# A Helical Minibinder Against a DUF2383 Domain-Containing Protein from Dyadobacter

The target is a DUF2383 domain-containing protein from Dyadobacter.

Target sequence: MENVKDIVKQVIKIWRLFKTQQSALAVAMRQDVSYEMRNLLSRDYMICLVIKKEMANLYDSLKCCMRDGCITRPDQHYADTTVPSDDVNMAFSKIVNVHQQIITEYRILLDLIKDTSINASILHQHLDQMEKMSEDLSARPPALIL

Starting binder sequence: MRSSKSKKQKQFLRGFLDYLVQYLRSKGYPDITPEEFLDVFYDLIEDDEEMQSALERFDEDEIEEIIEEVLQ

Backbone model:
């Protein structure tokens, strides 16, 4: 019994987290932040966009393996895009928290695929990038406002 | 008067492109050409509203200049 449906659900969950992260980053980019913080946000936005696209490609490849089942598209249910009402620190806290969620969900995905023929190499690359980015985000404390 | 928004968007675009070059080189494209980089960049941002909005602020010459700089 293959658990492909569980794997696809996990991929969709991760994809939605990247979409949530991009929305939080977009809110933060509209604020007056330091030059160094803006560069950090730019890097995080690039990483999220690239990896989100690679996860969409993974989803498409897994759909071919699921010819027997119906599965809801990962689309459009709105990502949980909490717009900070007026606080840059809340936006940054959301970014940090979503990043940690992504790392946790990648570890779950890697466990789900460990006995399958699915290539884990790209997922490990994603996880390494997320862990490095999470370290950089954590080293930038709340002095986001100039 | 509106130069600070333009500066924010230019800084964001440059930062994005600079990290994208570094990412692609580390992922196995150490000798990526400007043409290849442009193909990857435009494909990547095709459906991204934030990047599309940022690009509308700059003409092609400005974007090409930034790309040449980050590829050095």
């Amino acid at each position: 019994m293959e658990n492909v449906k569980d794997i696809v659900k996990q991929v969709i969950k991760i994809w939605r987290l990247f979409k949530t992260q991009q929305s939080a980053l977009a809110v933060a980019m509209r604020q007056d932040v330091s030059y160094e913080m803006r560069n950090l946000l730019s890097r995080d936005y690039m990483i999220c966009l690239v990896i989100k696209k690679e996860m969409a490609n993974l989803y498409d490849s897994l759909k071919c393996c699921m010819r027997d089942g119906c599965i809801t598209r990962p689309d459009q249910h709105y990502a949980d895009t909490t717009v900070p009402s007026d606080d840059v620190n809340m936006a940054f806290s959301k970014i940090v928290n979503v990043h940690q969620q992504i790392i946790t969900e990648y570890r779950i995905l890697l466990d789900l695929i460990k006995d399958t023929s699915i290539n884990a190499s790209i997922l490990h690359q994603h996880l390494d990038q997320m862990e490095k980015m999470s370290e950089d985000l954590s080293a930038r404390p709340p002095a986001l406002i100039l | 008067m509106r130069s600070s928004k333009s500066k924010k968007q230019k800084q964001f675009l440059r930062g994005f492109l600079d990290y994208l070059v570094q990412y692609l080189r580390s992922k196995g494209y150490p000798d990526i050409t400007p043409e290849e980089f442009l193909d990857v960049f435009y494909d990547l941002i095709e459906d991204d509203e934030e990047m599309q909005s940022a690009l509308e602020r700059f003409d092609e010459d400005e974007i090409e200049e930034i790309i040449e700089e980050v590829l050095q």

Every structure and every binding outcome described here is computed by a structure prediction model; none has been measured in an assay.

## 1. G15Q/Y23R/I45V

The starting design is the first running best, and this mutant changes three of its residues. In helix 1 of the binder, G15 only grazes target S42, while Y23 packs against target M46 and V50 and hydrogen-bonds to E54. In helix 2, I45 lightly touches L49. Binding after G15Q/Y23R/I45V is predicted to be weaker, so the starting design stays in place. Q15 now hydrogen-bonds to N39 and packs on M46, and R23 forms a salt bridge with E54 but no longer packs on M46. V45 touches L49 as lightly as before. Elsewhere, binder K8 loses its salt bridge with D32. A likely factor is the exchange of an aromatic ring for a charged chain beside M46, though the three mutations cannot be separated.

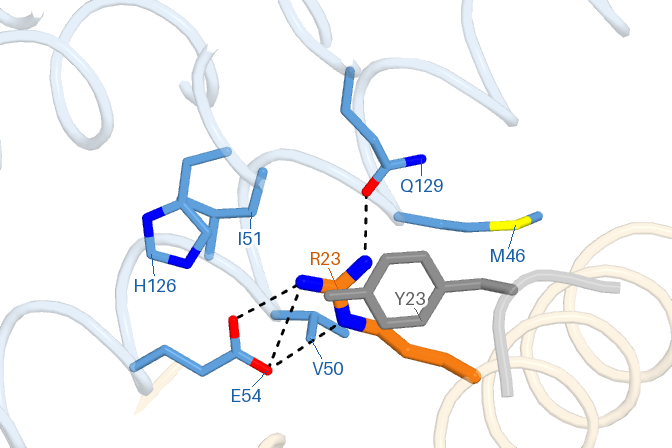
Close-up of Y23R, with the old side chain in gray, the new one in orange and target residues M46, V50, I51, E54, H126 and Q129 in blue. In every panel, a dashed line is a polar contact in that particular model; the description keeps to bonds found in a majority of the models.

## 2. K27Y/E50R/M51Q

K27 sits in the loop after helix 1 and comes just within reach of target Q125. E50, in helix 3, packs on A26 and Y45 and forms a salt bridge with R30. Its neighbor M51 lightly touches Y45. Introduce K27Y/E50R/M51Q and what you get is a large predicted decline in binding; the running best is unchanged. The model offers no pose reliable enough to read new contacts from. One plausible reason is charge: E50R sets a positive side chain where a negative one had faced the target's own arginine, R30. The mutant does not show how much each mutation contributes.

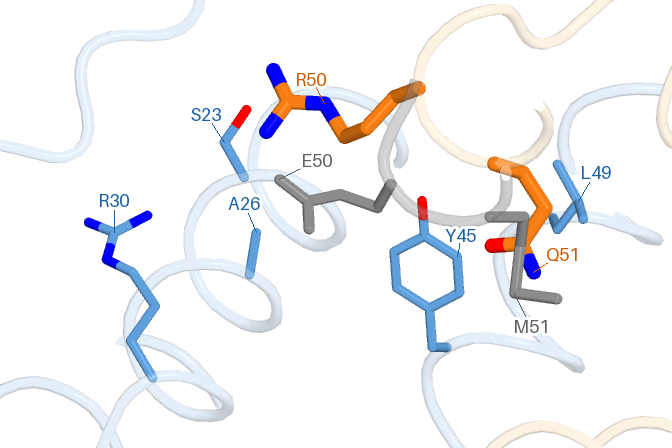
Close-up of E50R and M51Q beside target residues S23, A26, R30, Y45 and L49.

## 3. F16Q/L44Y/M51F

F16, midway along helix 1, packs on target Y45, M46 and L49. L44, in helix 2, packs on L49 and V50, and M51 makes its slight contact with Y45. Note re F16Q/L44Y/M51F: it is predicted to weaken affinity for the target severely, and the running best stands. Again the predicted placement is too uncertain for its contacts to be described. F16Q probably matters, since it puts a polar amide where a hydrophobic ring had met a largely hydrophobic patch, but L44Y and M51F may share the blame.

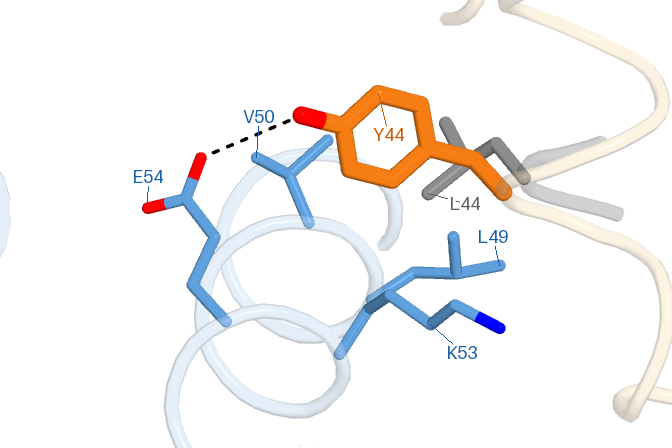
Close-up of L44Y beside target residues L49, V50, K53 and E54.

## 4. G15Q/F16V/L44A

The same two hydrophobic positions change here, this time to smaller side chains, together with G15, which brushes S42. F16 still starts from its packing on Y45, M46 and L49, and L44 from L49 and V50. Relative to the running best, G15Q/F16V/L44A is predicted to bind far worse, and it is not carried forward. V16 keeps Y45 and picks up S42 but gives up M46 and L49; A44 keeps only L49. Q15 hydrogen-bonds to S42. The whole binder shifts, and Q11 loses its hydrogen bonds to N39 and the backbone of Y35. Lost hydrophobic bulk is a reasonable explanation, with the shares of the three mutations unknown.

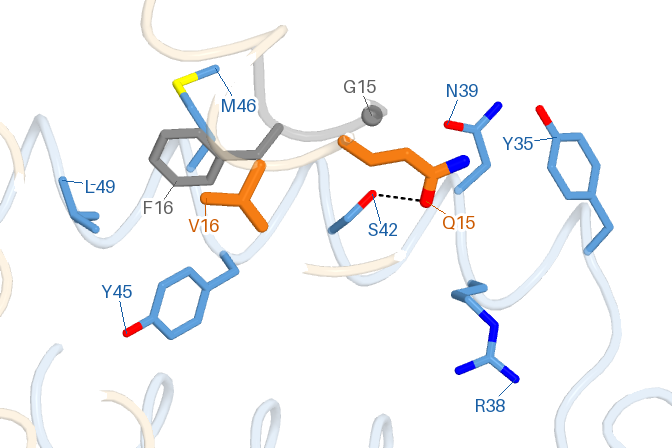
Close-up of F16V and G15Q beside target residues Y35, R38, N39, S42, Y45, M46 and L49.

## 5. Q11S

Q11 lies in helix 1, one turn before residue 15. It hydrogen-bonds to target N39 and to the backbone of Y35, and packs on Y35 and R38. Binding after Q11S is predicted to be weaker, and the running best keeps its glutamine. S11 retains only the packing on Y35. Nearby, F12 trades Y45 for R38, while F16 leaves L49 for M29 and S42. Serine is polar too, but much shorter, so it probably cannot span the distance that glutamine covers. As a single mutation, this one can be read directly.

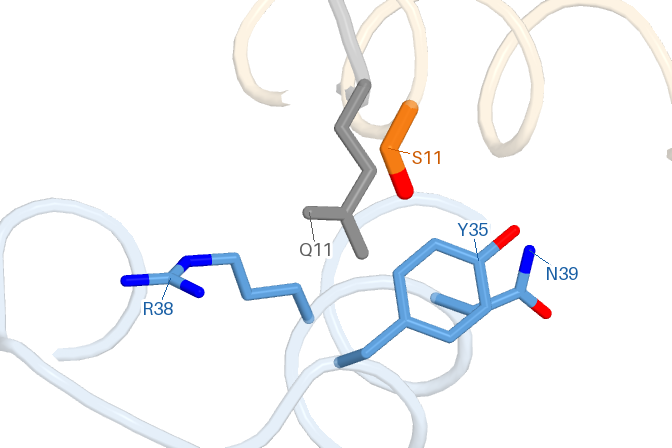
Close-up of Q11S beside target residues Y35, R38 and N39.

## 6. D48M

D48 occupies the loop between helices 2 and 3. It hydrogen-bonds to target Y45 and packs on Y45 and L49. Introduce D48M and what you get is a large predicted decline in binding, so D48 remains in the running best. No trustworthy pose comes with the mutant, which leaves the new contacts unknown. Methionine has neither the charge nor the hydrogen-bonding carboxylate of aspartate, and the loss of that polar group next to Y45 is a likely cause.

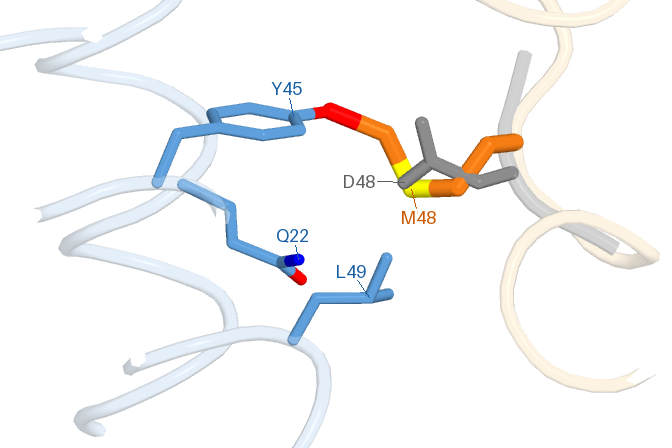
Close-up of D48M beside target residues Q22, Y45 and L49.

## 7. D48E

The same aspartate, with its hydrogen bond to Y45 and its packing on Y45 and L49, now becomes glutamate. The charge is kept and the side chain grows by one carbon. Note re D48E: it is predicted to weaken affinity for the target by a wide margin, and the running best does not change. Here too the model settles on no dependable pose. Since the charge is conserved, the added length is the likely problem, which suggests that this loop position is sensitive to size as well as polarity.

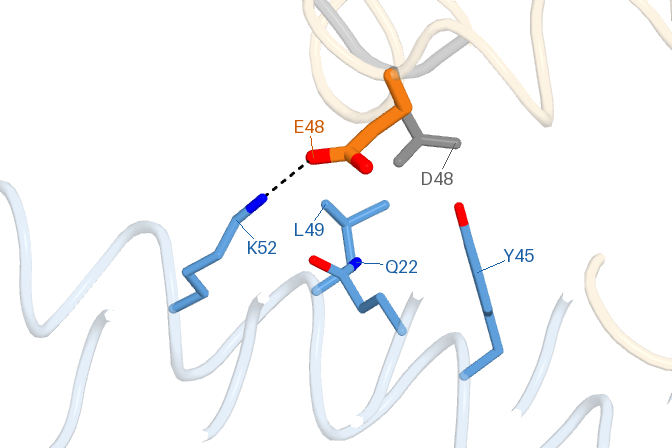
Close-up of D48E beside target residues Q22, Y45, L49 and K52.

## 8. K27Y

K27 returns, this time as a single mutation. The lysine makes only a slight contact with target Q125. Relative to the running best, K27Y is predicted to bind better, and it becomes the new running best. Y27 packs on both Q125 and Q129. The larger aromatic side chain probably gives this loop more surface to lay against the target than lysine did. The result also sheds light on K27Y/E50R/M51Q: the predicted loss there more likely stems from E50R, M51Q or the two together.

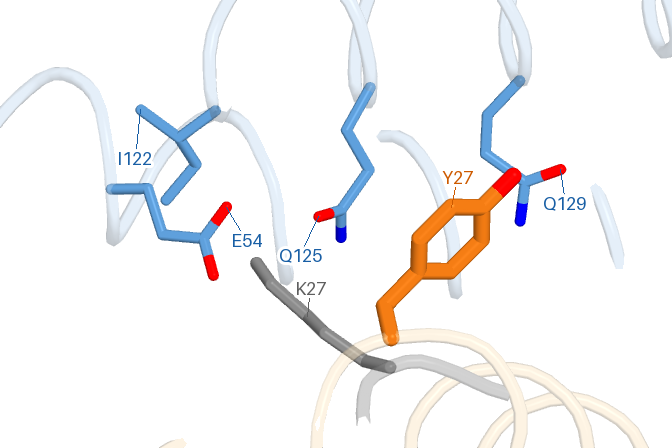
Close-up of K27Y beside target residues E54, I122, Q125 and Q129.

## 9. K8N/I45T/D48E

From here the running best carries Y27. K8, near the start of helix 1, forms a salt bridge with target D32 and packs on R38, although its charge matches that of R38. I45 lightly touches L49, and D48 holds its place against Y45 and L49. Binding after K8N/I45T/D48E is predicted to be far weaker, and the mutant is dropped. N8 still packs on R38 but has no salt bridge. T45 touches L49 no more than isoleucine did. E48 gains a salt bridge with K52 yet loses its contacts with Y45. The new ion pair evidently does not compensate in the model; D48E is a likely contributor, given its predicted effect alone.

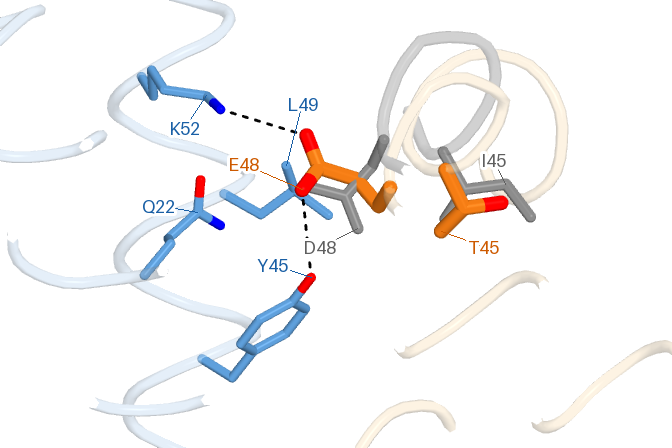
Close-up of D48E and I45T beside target residues Q22, Y45, L49 and K52.

## 10. F12M

F12, in helix 1, packs on target M29, S42 and Y45, and its backbone hydrogen-bonds to S42. Introduce F12M and what you get is a predicted decline in binding, so the phenylalanine stays. M12 holds on to M29 and adds R38, but loses S42 and Y45. The surrounding residues adjust: F16 gives up L49, and both L20 and Y23 give up M46. Methionine is hydrophobic but has no ring, so the aromatic shape of phenylalanine probably counts here.

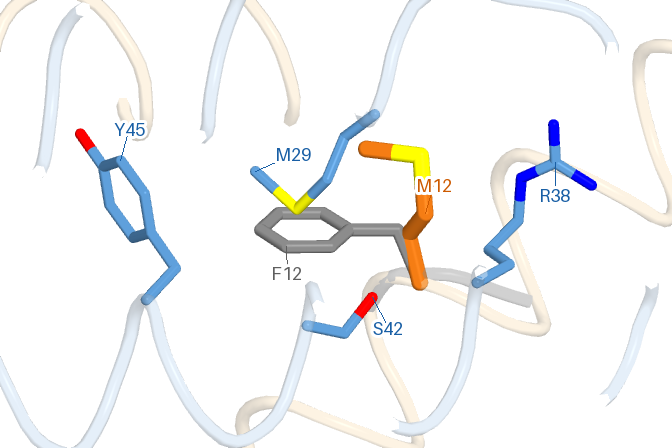
Close-up of F12M beside target residues M29, R38, S42 and Y45.

## 11. Q11E

Glutamine 11 still reaches N39 and the backbone of Y35 with hydrogen bonds and packs on Y35 and R38. Glutamate has nearly the same size but adds a negative charge. Note re Q11E: it is predicted to leave affinity for the target about as it is, and the running best retains Q11. E11 exchanges the hydrogen bonds for a salt bridge with R38, on which it also packs. The attraction between opposite charges probably offsets what is lost.

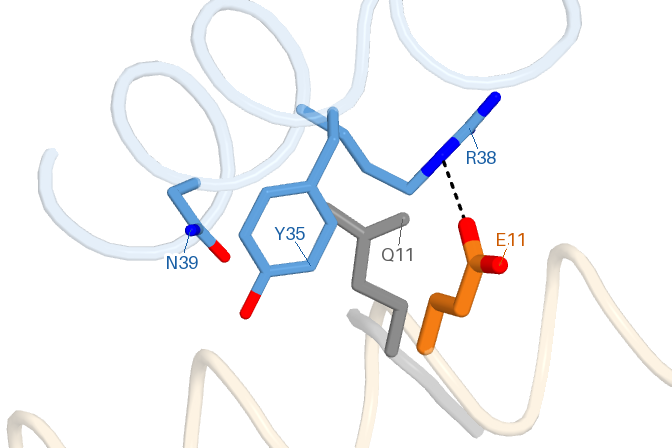
Close-up of Q11E beside target residues Y35, R38 and N39.

## 12. F12P/Y23F/D48E

F12 packs on M29, S42 and Y45. Y23 packs on M46, V50 and Q129 in the running best and hydrogen-bonds to Q125. D48 contacts Y45 and L49. Relative to the running best, F12P/Y23F/D48E is predicted to bind far worse, and nothing is carried forward. The pose is too uncertain to interpret. Proline tends to disrupt the middle of a helix, and D48E is predicted to be costly alone, so either could be responsible. The effect of Y23F, which removes only a hydroxyl, stays hidden.

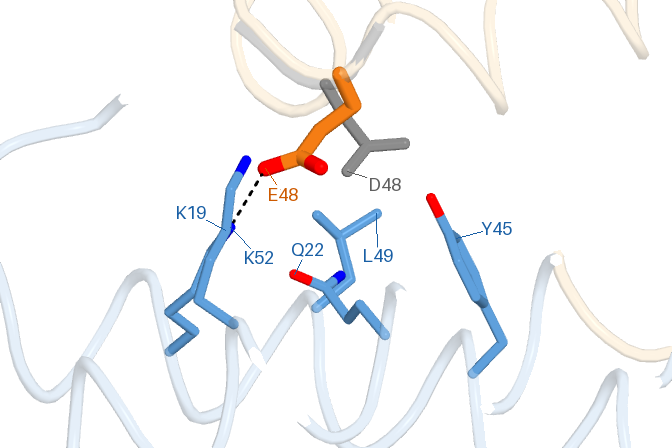
Close-up of D48E beside target residues K19, Q22, Y45, L49 and K52.

## 13. Y19W

Y19, in helix 1, packs on target R43. Binding after Y19W is predicted to be far weaker, and the running best keeps its tyrosine. W19 in fact makes more contacts, packing on I47, V50 and Q129 and hydrogen-bonding to Q129. Meanwhile K8 and Q11 both lose their packing on R38, and Q11 its hydrogen bond to the backbone of Y35. The larger ring system probably fits only at the expense of contacts near the start of the helix.

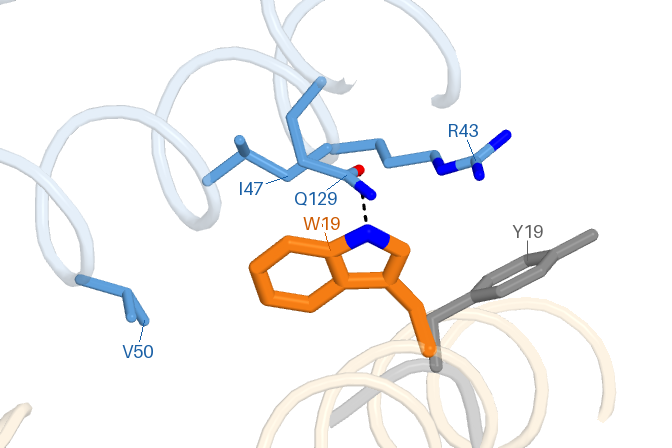
Close-up of Y19W beside target residues R43, I47, V50 and Q129, with the old binder laid onto the new pose.

## 14. F12T

F12 changes again, now to a small, partly polar residue, from the same packing on M29, S42 and Y45. Introduce F12T and what you get is a predicted decline in binding; the running best is kept. T12 makes only faint contact with M29, R38 and S42. F16 loses L49, Y23 loses M46 and Y27 loses Q129. Threonine is probably too small to fill the space of the phenyl ring, in line with the prediction for F12M.

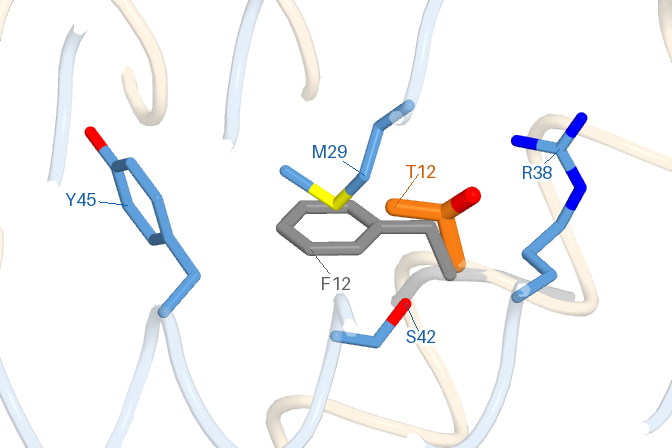
Close-up of F12T beside target residues M29, R38, S42 and Y45.

## 15. K8R

K8 forms its salt bridge with D32 and packs on R38 despite the like charge. Note re K8R: it is predicted to leave affinity for the target about as it is, so K8 stays. R8 preserves the salt bridge and the packing, and adds a hydrogen bond to the backbone of R30. Both side chains are long and positive, which probably explains why they are interchangeable here.

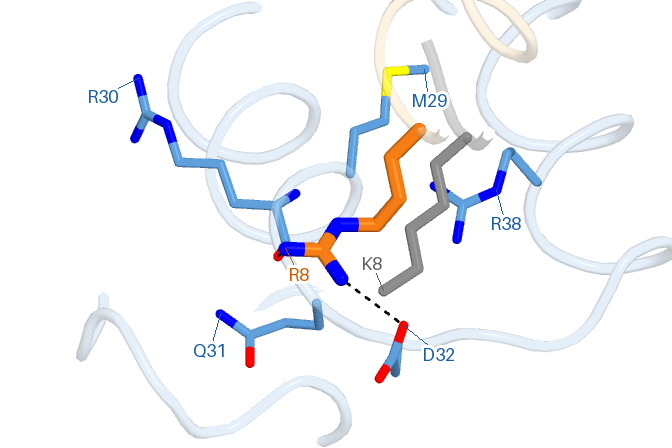
Close-up of K8R beside target residues M29, R30, Q31, D32 and R38.

## 16. G15K/Y19M/L44V

G15 grazes S42, Y19 packs on R43, and L44 packs on L49, V50 and K53. Relative to the running best, G15K/Y19M/L44V is predicted to bind far worse, and it is set aside. K15 makes slight contact with Y35 and N39, M19 packs on S42 and R43, and V44 loses K53. K8 loses both its salt bridge with D32 and its packing on R38. These local changes look modest beside the size of the predicted loss, and the contacts do not settle which mutation is to blame.

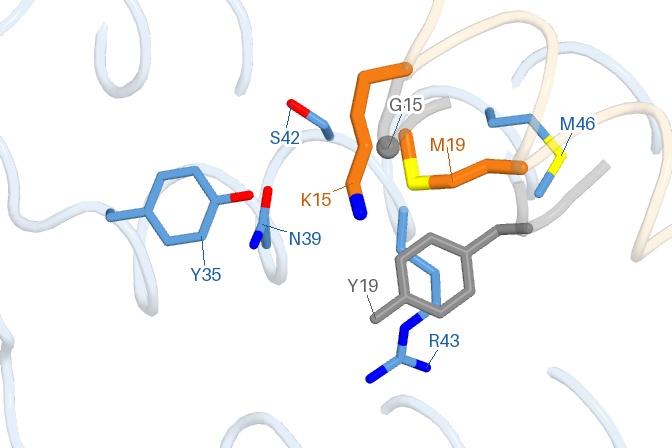
Close-up of Y19M and G15K beside target residues Y35, N39, S42, R43 and M46.

## 17. Y19A/L20Y/I45V

Y19 packs on R43, its neighbor L20 packs on M46, and I45 lightly touches L49. Binding after Y19A/L20Y/I45V is predicted to be stronger, and this mutant becomes the running best, still with Y27. A19 packs on R43 and M46, while Y20 packs on M46 and extends to V50. V45 touches L49 as before, and the backbone hydrogen bond from F12 to S42 is lost. The larger aromatic at 20 may account for part of the predicted gain, but the mutations are not tested separately.

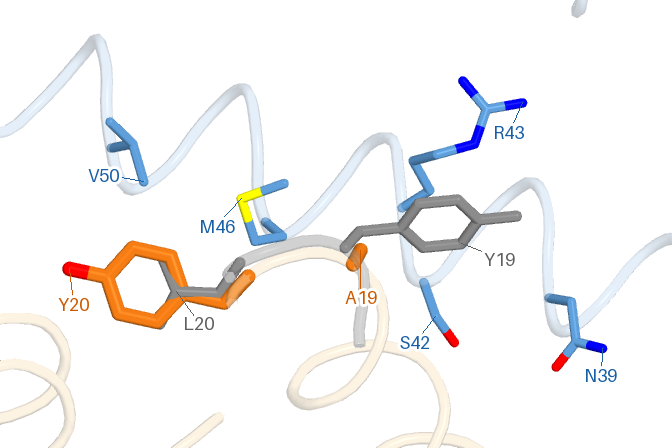
Close-up of Y19A and L20Y beside target residues N39, S42, R43, M46 and V50.

## 18. Q9A/E49P/I63V

Q9 in helix 1, E49 in helix 3 and I63 in helix 4 have no lasting contact with the target. Introduce Q9A/E49P/I63V and what you get is essentially no predicted shift in binding, and the running best is retained. The replacements make no stable contacts either. This is probably why the effect is so small, although opposing effects could also cancel.

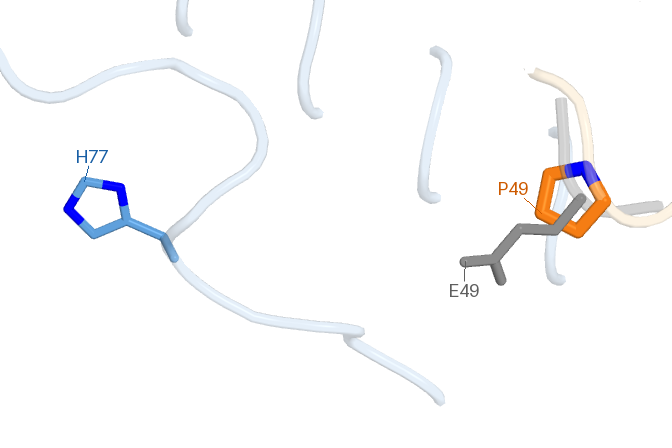
Close-up of E49P, with target residue H77 drawn.

## 19. K8R/Q11N/Y20A

K8 pairs with D32 and packs on R38. Q11 now hydrogen-bonds to R38 and the backbone of Y35, and packs on both residues. Y20 packs on M46 and V50. Note re K8R/Q11N/Y20A: it is predicted to weaken affinity for the target, and the running best stands. R8 merely grazes R30, N11 merely grazes R38, and A20 keeps M46 but not V50. F12 also loses S42 and Y45. Shorter side chains at 11 and 20 probably reduce the contact, with their shares unresolved.

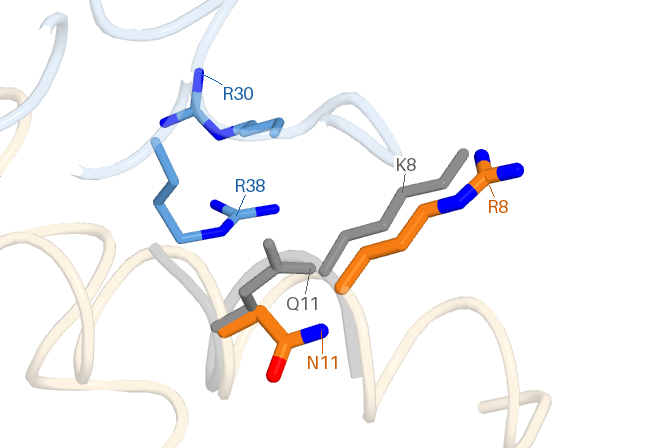
Close-up of Q11N and K8R beside target residues R30 and R38, with the old binder laid onto the new pose.

## The final design

The overall best is the starting design with Y19A, L20Y, K27Y and I45V. It is predicted to bind far better than the start, and its modelled interface is confident.

Final binder sequence: MRSSKSKKQKQFLRGFLDAYVQYLRSYGYPDITPEEFLDVFYDLVEDDEEMQSALERFDEDEIEEIIEEVLQ

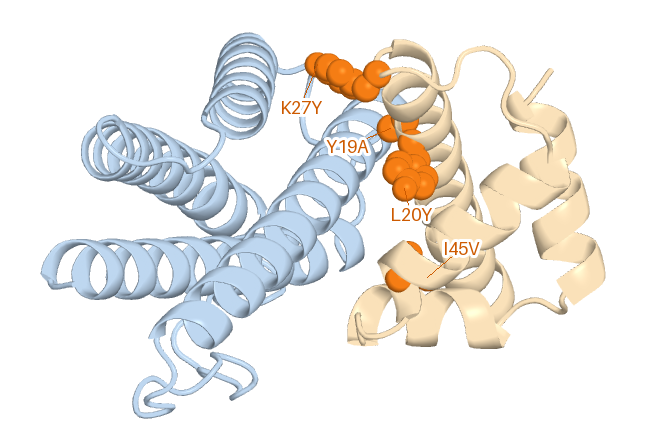
The whole final complex, with the target in pale blue, the binder in pale orange and the side chains that differ from the start as orange spheres.

## What this target wants from a binder

The predictions favor a first helix that carries most of the interface. Near its start, position 8 suits a long positive side chain that can pair with target D32. Position 11 suits a side chain of glutamine's length: glutamate is predicted to serve about equally well, while serine is predicted to be too short. Position 12 wants phenylalanine, since methionine and threonine both lose predicted affinity. F16 probably needs its hydrophobic bulk against Y45, M46 and L49, though it is only tested in combinations.

Farther along, tryptophan at 19 is best avoided; alanine there and tyrosine at 20 belong to a combination predicted to be favorable, whose credit is shared. Y23 packs beside M46 and V50, and its replacements appear only in groups predicted to lose affinity. In the following loop, tyrosine at 27 is favored on its own evidence, against Q125 and Q129.

On the rest of the binder, D48 is the most exacting position: both a longer acid and a hydrophobic chain are predicted to be very costly. L44 is best kept hydrophobic, and E50 negative opposite R30, with the doubt that comes from grouped mutations. D43, which forms a salt bridge with K53, is untested but worth preserving. Changes away from the interface, as at 9, 49 and 63, are predicted to matter little together.